# Editing a nanobody against an HTH marR-type domain-containing protein

Target, an HTH marR-type domain-containing protein: MVRPNFEPFIALADKAARALRDDMIASGHRAGFPELALSHSAVFSTLGPEGARAADMAARVGITRQSMGEVVRDLVRLGIVEMVEDPSDRRAKLVRYTGYGEKVAQAGFDHIIALEKELAAECGAADLETARKVLGRVREMLTPDPA

Starting nanobody, numbered sequentially along the chain: DVQLVESGGGLVQAGGSLRVSCAASGRTSFINAMGWFRQAPGKEREFVAAIIFIGSSTYYADSVKGRFTISRDSAKNTVYLQMNSLKPEDTAVYYCAAIEGYVLLTDHLEGQVDYWGQGTQVTVSS

Modelled complex:
């Protein structure tokens, strides 16, 4: 029998999200990428294969431009991303995965698939689906319409 | 904000082929997957095919496997659905879909869709 959790929903959701991100980083270490850190998730959770400006990624994850800049510099040092000219505006730079960075990102996607199976086995598929519906409903209720 | 524009729909004879396309525009930097859904009159919208941009993994509904191929222009946020050996039951409005962030290719893909196109009609006659 699962022990009831009396934490407010916002605190529980925040702690669960942190645990999922920590697990992603740990899985990256096991897959052979030992220099991955939790802060790098700000890029891995947003960056697509066409690249993005650091400022746009910062806005999307809700951190400062300075903080995102620090993350990007670290990932450049690790050879995971590179800075290229934005073809639509030569004054701007895009952050883009390197070939090595794409392998790191792929390992993350592979882990997400594996974790979904583990969660279904541990929690029960029906309970997991209920939790997914609740989180989706919360997002719908609390997200304002786009301008 | 992201806009999806489908094109290439039309009328085709059974056994024929048709290629539909979807171009994404606007703030497309965060799109990590695109795909196609379809809706016949009086039926619920159903999944057809999807492609994850990183690694180019693809997923197809059982009803279209071997007949339909999803592909992506590697330089753009444009995807194509090549539909071969078309049957009258493929008649539907085909909707482009785009997903930002993390993507899980499963039966629950519709719930992950962030943006929908307006749809393009495909009609397959006997």
């Amino acid at each position: 029998m699962v022990r009831p959790n009396f934490e407010p929903f916002i605190a529980l959701a925040d702690k669960a999200a942190r645990a999922l991100r920590d697990d992603m980083i740990a899985s990256g270490h096991r897959a052979g990428f030992p220099e991955l850190a939790l802060s790098h998730s700000a890029v891995f959770s947003t960056l697509g294969p066409e690249g993005a400006r650091a400022a746009d990624m910062a806005a999307r994850v809700g951190i400062t431009r300075q903080s995102m800049g620090e993350v990007v510099r670290d990932l450049v040092r690790l050879g995971i991303v590179e800075m290229v000219e934005d073809p639509s505006d030569r004054r701007a730079k895009l952050v883009r995965y390197t070939g090595y960075g794409e392998k790191v990102a792929q390992a993350g996607f592979d882990h997400i698939i594996a974790l979904e199976k583990e969660l279904a086995a541990e929690c029960g598929a029906a309970d997991l689906e209920t939790a997914r519906k609740v989180l989706g409903r919360v997002r719908e209720m609390l997200t304002p319409d786009p301008a | 904000d992201v806009q999806l524009v489908e094109s290439g729909g039309g009328l085709v004879q059974a056994g024929g082929s048709l290629r539909v396309s979807c171009a994404a525009s606007g703030r497309t930097s965060f799109i990590n997957a695109m795909g196609w859904f379809r809706q016949a009159p009086g039926k619920e919208r159903e999944f057809v095919a999807a492609i994850i941009f990183i690694g180019s993994s693809t997923y197809y509904a059982d009803s279209v496997k071997g007949r339909f191929t999803i592909s992506r222009d590697s330089a753009k946020n444009t995807v194509y659905l090549q539909m071969n050996s078309l049957k009258p039951e493929d008649t539907a409005v085909y909707y482009c879909a785009a997903i930002e962030g993390y993507v899980l290719l499963t039966d629950h893909l519709e719930g992950q869709v962030d943006y929908w196109g307006q749809g393009t009609q495909v009609t397959v006659s006997s």

All structures and outcomes here were computed predictions, and nothing was measured in a laboratory.

## Step 1: L104F

Binder L104, in CDR3, became a larger, aromatic phenylalanine. The leucine's partners were unknown, because the model could not reliably place the starting design, the first template, on the target. The variant was predicted to bind worse. Its placement was also uncertain, so no contact explained the loss.

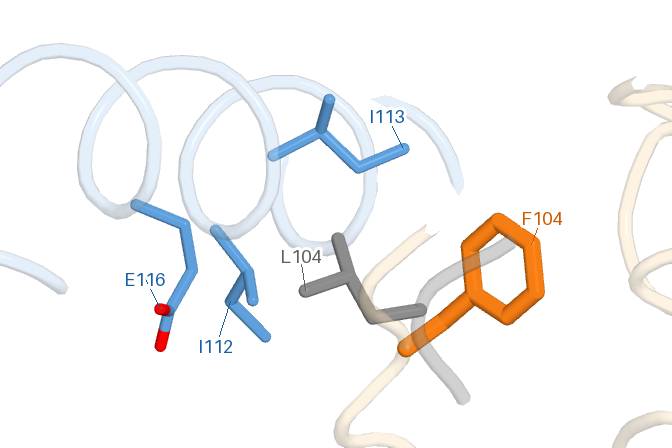
L104F near target I112, I113 and E116, with the old side chain gray, the new one orange and target residues blue. Each close-up shows one of several predicted models, with close polar atoms joined by dashes; the text follows the consensus of the predictions, so the two can differ.

## Step 2: I54F+L105V

This step enlarged binder I54 in CDR2 and shortened L105 in CDR3, neither of which had known contacts. The calculation disfavored the pair. No dependable binding geometry emerged, and the two effects could not be separated.

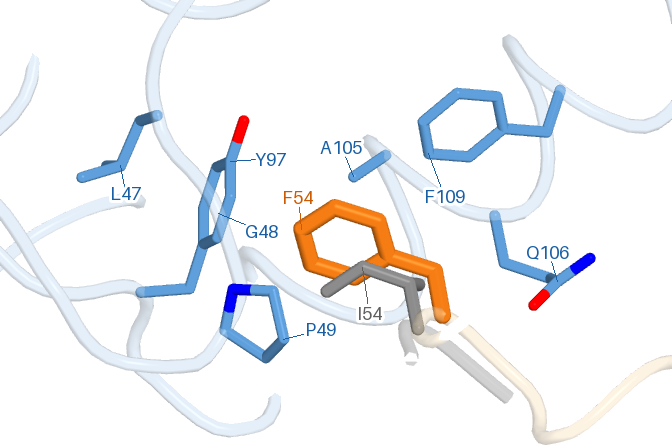
I54F with nearby target residues, including P49, Y97, A105 and F109.

## Step 3: Y102L

Leucine replaced binder Y102 in CDR3, removing a ring and a hydroxyl whose partners were undefined. By the model, this design was less likely to bind. The complex was too uncertain to show which feature mattered.

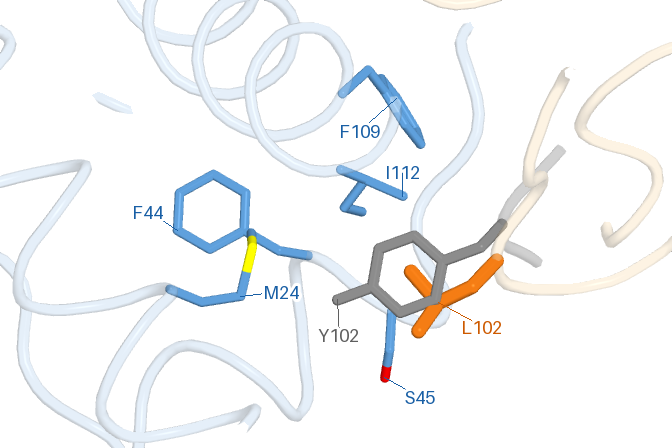
Y102L beside target M24, F44, S45, F109 and I112.

## Step 4: I54L+G111D

Binder I54 became its isomer leucine, and G111 in CDR3 acquired an acidic side chain. Neither original residue had assignable contacts. The modelled interaction got weaker. Either edit could have been responsible, and the unsettled structure offered no explanation.

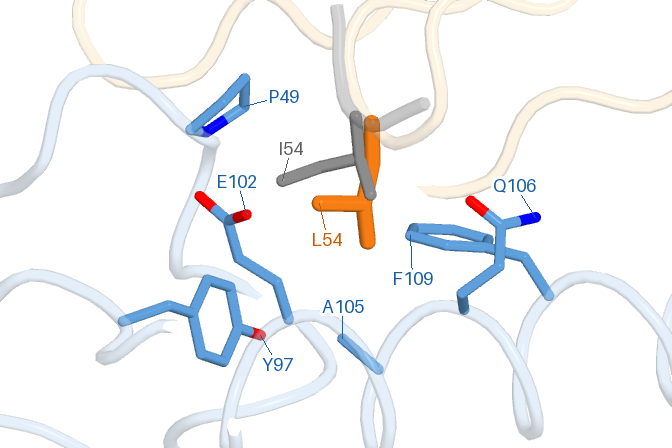
I54L among target P49, Y97, E102, A105, Q106 and F109.

## Step 5: R27K

Binder R27 in CDR1, with no established partner, was exchanged for lysine. The edit was predicted to be tolerated, changing little, and was not carried forward. K27 made no consistent contact with the target, which, along with the retained positive charge, may explain the neutral result.

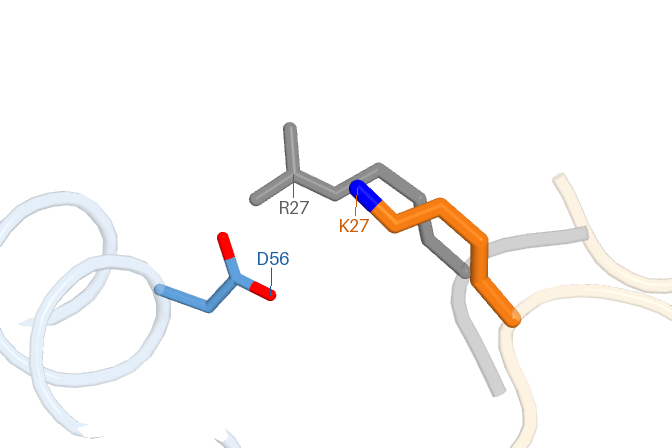
R27K shown with target D56.

## Step 6: N32V

The polar amide of binder N32 in CDR1, whose contacts were unresolved, gave way to a branched, nonpolar valine. Predicted binding was worse. Lost hydrogen-bonding ability was a possible cause, but there was no trustworthy pose to check it against.

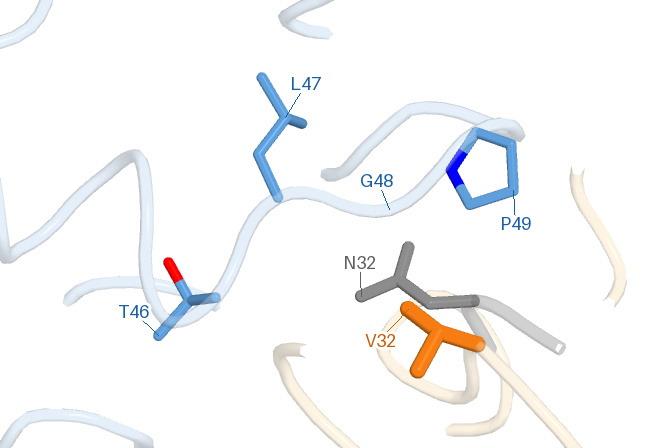
N32V next to target T46, L47, G48 and P49.

## Step 7: R27L+S29H

In the binder's CDR1, R27 lost its charge and the small S29 became histidine. What either had touched was unknown. Together the edits were predicted to be damaging. The model again failed to settle on a placement, leaving the cause open.

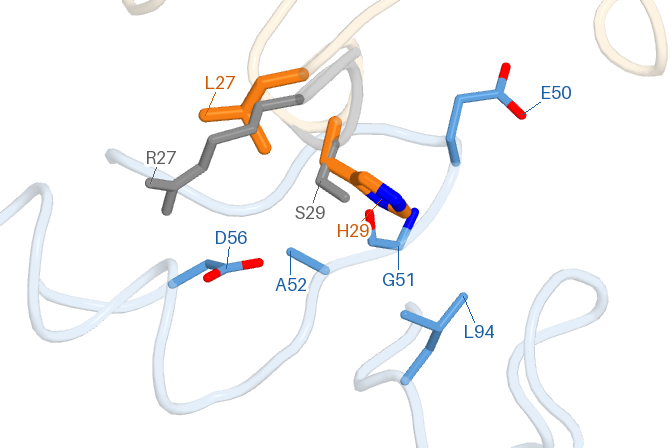
R27L+S29H with target E50, G51, A52, D56 and L94.

## Step 8: I54G

Glycine removed the side chain of binder I54, which still had no defined partners. The calculation disfavored the change. Less hydrophobic surface or a floppier CDR2 might have contributed, though the uncertain complex could confirm neither.

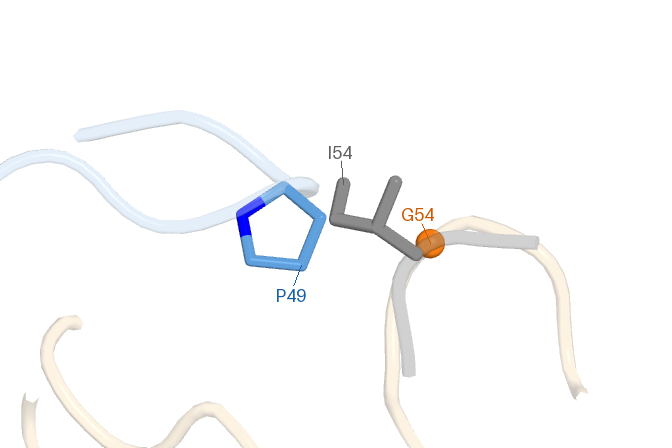
I54G near target P49, with the old binder laid onto the new pose.

## Step 9: S29P

Binder S29, its contacts undetermined, became proline, which restricts the backbone and lacks an amide hydrogen. The nanobody was less likely to bind, by the model. No reliable contacts were available to account for this.

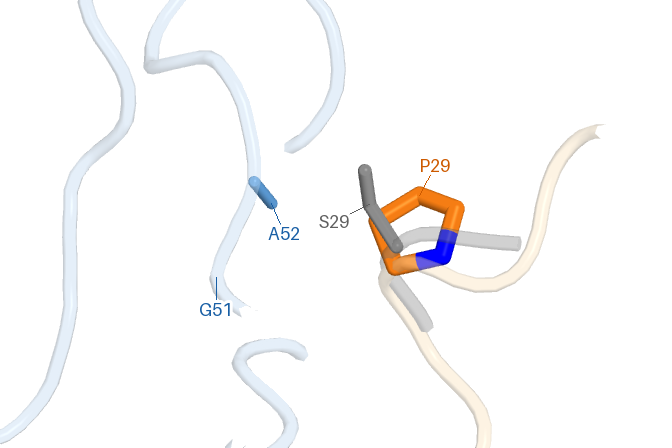
S29P beside target G51 and A52.

## Step 10: S29Y

The same unplaced binder serine was changed to a bulky tyrosine. The modelled interaction weakened, and the geometry stayed unresolved. Taken with the proline result, this suggested that position 29 might favor a small, polar residue.

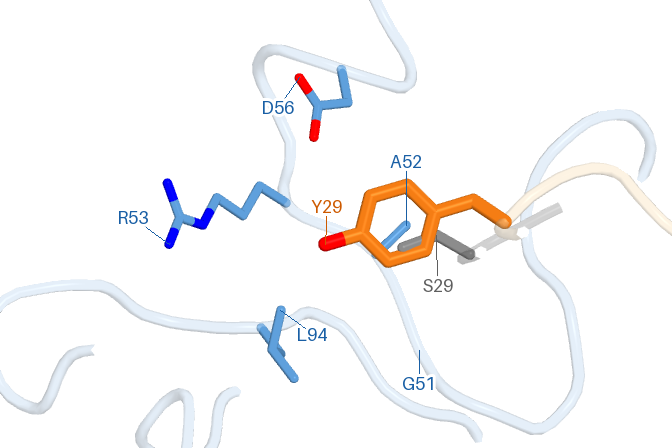
S29Y with target G51, A52, R53, D56 and L94.

## Step 11: R27W+F30Y

Binder R27 became tryptophan, and its CDR1 neighbor F30 gained a hydroxyl. Neither had known contacts beforehand. The pair was predicted to bind worse, with no credible pose to show why. The starting sequence remained the template.

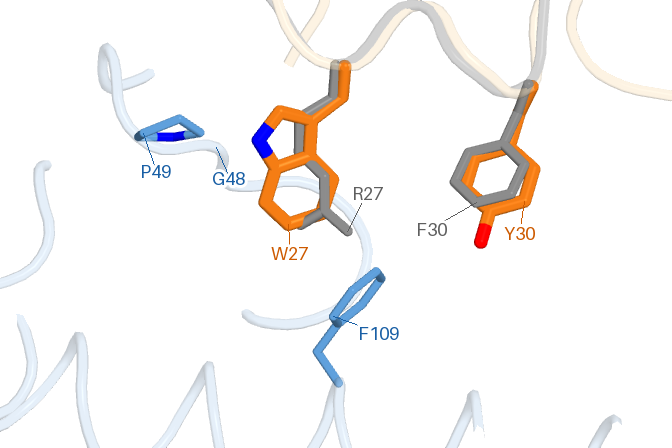
R27W+F30Y near target G48, P49 and F109, with the old binder laid onto the new pose.

## Step 12: D114N

Binder D114 in CDR3, also without defined partners, became asparagine, which has a similar shape but no charge. The edit was predicted to be advantageous, and this design became the template.

The model could now place the nanobody on the target, yet N114 itself had no persistent contact there. The benefit was therefore probably indirect, perhaps arising from reduced negative charge or an altered CDR3 conformation.

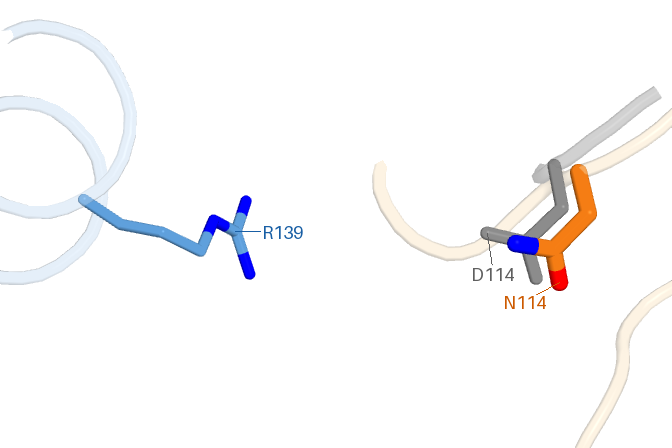
D114N shown with target R139.

## Step 13: S29L+L104I

Leucine replaced binder S29, and isoleucine replaced binder L104. In the template, S29 formed a backbone-to-backbone hydrogen bond with target G48, hydrogen-bonded to the backbone of target G51 and rested against target A52. L104 lay against target I112, I113 and E116, on a helix.

The modelled interaction got much weaker, and the edits were dropped. The variant no longer had a well-defined placement. Leucine may have crowded the close approach to the target's loop, in line with the other losses at position 29, but the share due to L104I was not isolated.

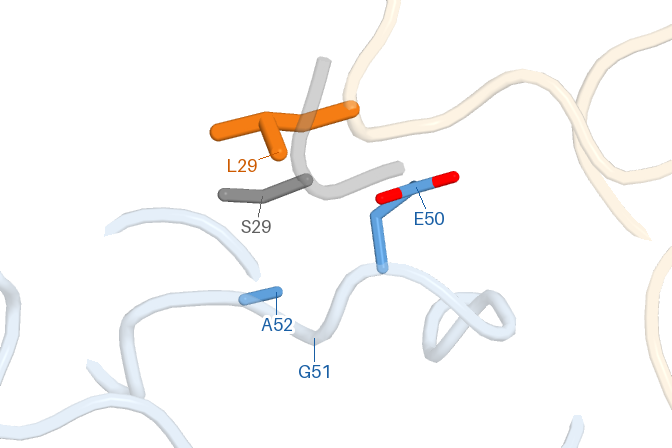
S29L beside target E50, G51 and A52.

## Step 14: F30M

A flexible methionine replaced binder F30, which had nestled against target T46, A52, D56, M57 and R60. By the model, the variant was far less likely to bind, so the template was kept.

This single edit was enough to lose the reliable pose. Since methionine is also hydrophobic, the site probably depended on the broad, rigid shape of the phenyl ring to fill the space among those target residues.

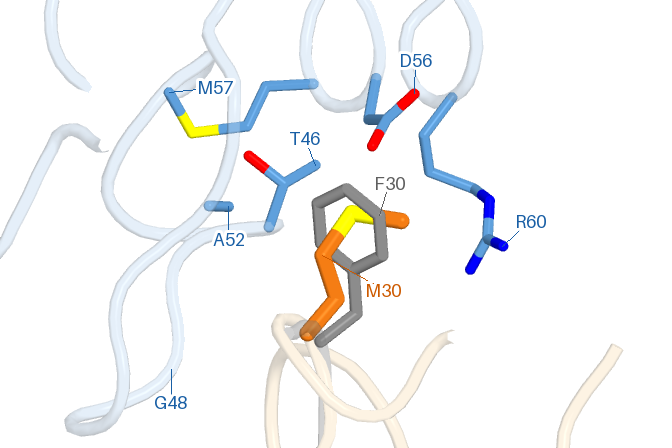
F30M among target T46, G48, A52, D56, M57 and R60.

## Step 15: L104S

Binder L104, which touched target I112, I113 and E116, was reduced to a small, polar serine. The design was predicted to bind far better and became the template, now carrying D114N+L104S.

S104 touched only target E116, but its CDR3 neighbors gained contacts: binder Y102 with target M24 and F44, and binder V103 with target F109. Removing bulk likely let the loop settle onto these hydrophobic side chains. That reading fitted the earlier losses with phenylalanine and isoleucine here, although the first came on another template and the second alongside S29L.

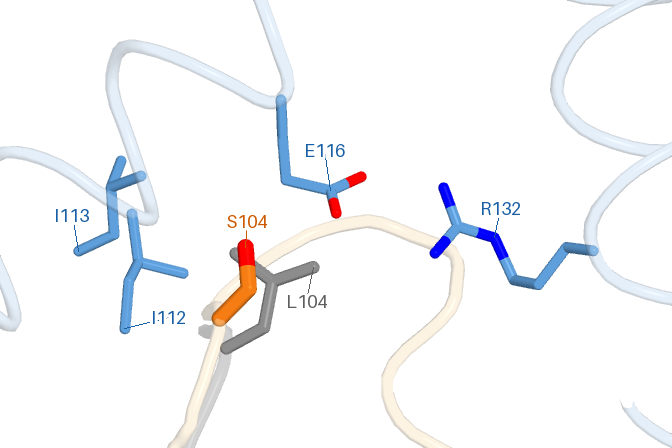
L104S with target I112, I113, E116 and R132.

## Step 16: N32Q+I52Y

Binder N32 was lengthened to glutamine, and binder I52 in CDR2 became tyrosine. Both old residues had leaned on target F109. The calculation favored the pair, and both edits joined the template.

Q32 hydrogen-bonded to the backbone of target F44 and L47. Y52 hydrogen-bonded to the backbone of target A105 and lay against target Q106 and F109. Elsewhere, binder S57 gained a hydrogen bond to target Q106, and binder S57 and L105 both met target F109. In exchange, binder I54 lost contact with target Q106 and F109, and binder S104 with target E116.

The longer polar side chains plausibly reached backbone groups that the old ones could not, though neither edit could be credited alone.

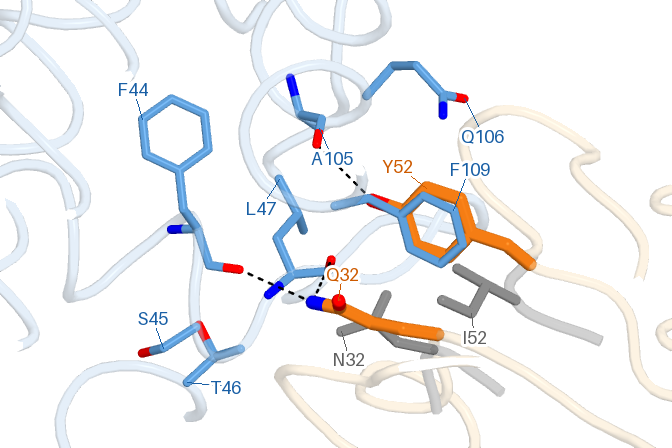
N32Q+I52Y with target F44, S45, T46, L47, A105, Q106 and F109.

## Step 17: Y102L

Leucine was tried again at binder Y102, which in this template contacted target M24, F44, S45 and I112. Predicted binding was about the same, and the template kept its tyrosine.

L102 retained only the contacts with target S45 and I112. The same edit had been disfavored in step 3, so the surrounding interface may by now have been able to compensate for the missing ring. The result also suggested that contact with target M24 and F44 did not by itself explain the gain in step 15.

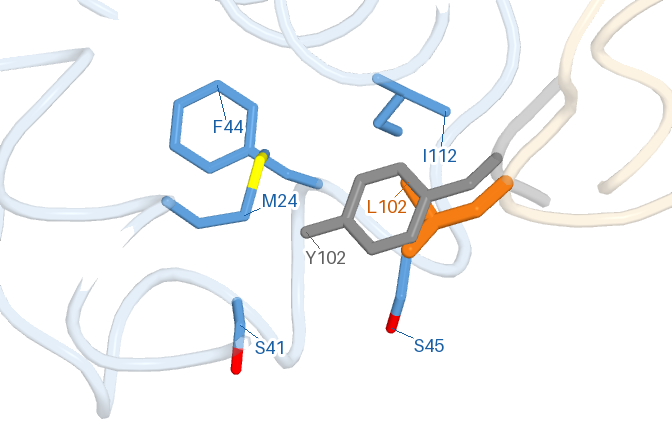
Y102L beside target M24, S41, F44, S45 and I112.

## The resulting design

The best design was the template from step 16, N32Q+I52Y+L104S+D114N. It was predicted to bind far better than the start, with a confidently modelled interface.

Final sequence: DVQLVESGGGLVQAGGSLRVSCAASGRTSFIQAMGWFRQAPGKEREFVAAIYFIGSSTYYADSVKGRFTISRDSAKNTVYLQMNSLKPEDTAVYYCAAIEGYVSLTDHLEGQVNYWGQGTQVTVSS

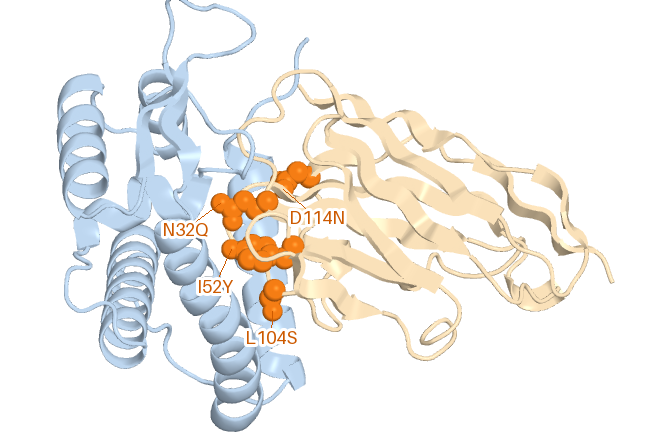
The whole final complex, with the target pale blue, the binder pale orange and side chains that differ from the start as orange spheres.

## What this target wants from a binder

In CDR1, the predictions favored a small serine at binder position 29, hydrogen-bonded to the backbone of the target's G48 and G51. Beside it they favored a phenyl ring at 30, seated against target T46, D56, M57 and R60. Glutamine at binder 32 and tyrosine at 52, favored as a pair, added hydrogen bonds to the target's backbone.

Target F109 was a hub for packing, gathering binder Y52, S57, V103 and L105. Binder F53 and I54 covered target P49, with I54 also reaching target Y97, E102 and A105. In CDR3, the calculation preferred a small serine at 104 and a neutral asparagine at 114, although neither ended with a steady target contact. Position 102 accepted tyrosine or leucine in the final setting.

Polar contacts completed the modelled interface, though no edit tested them. Binder T28 and framework N77 hydrogen-bonded to target E50, binder E100 formed a salt bridge with target R60, and binder H108 hydrogen-bonded to target E129.

The predictions argued against bulk or proline at binder position 29 and methionine at 30. On the less certain starting design, they also disfavored valine at 32, glycine at 54 and phenylalanine at 104. Overall, they favored preserving the close fit of S29 and F30, reaching the target's backbone with polar side chains, and leaving CDR3 room to pack around target F109.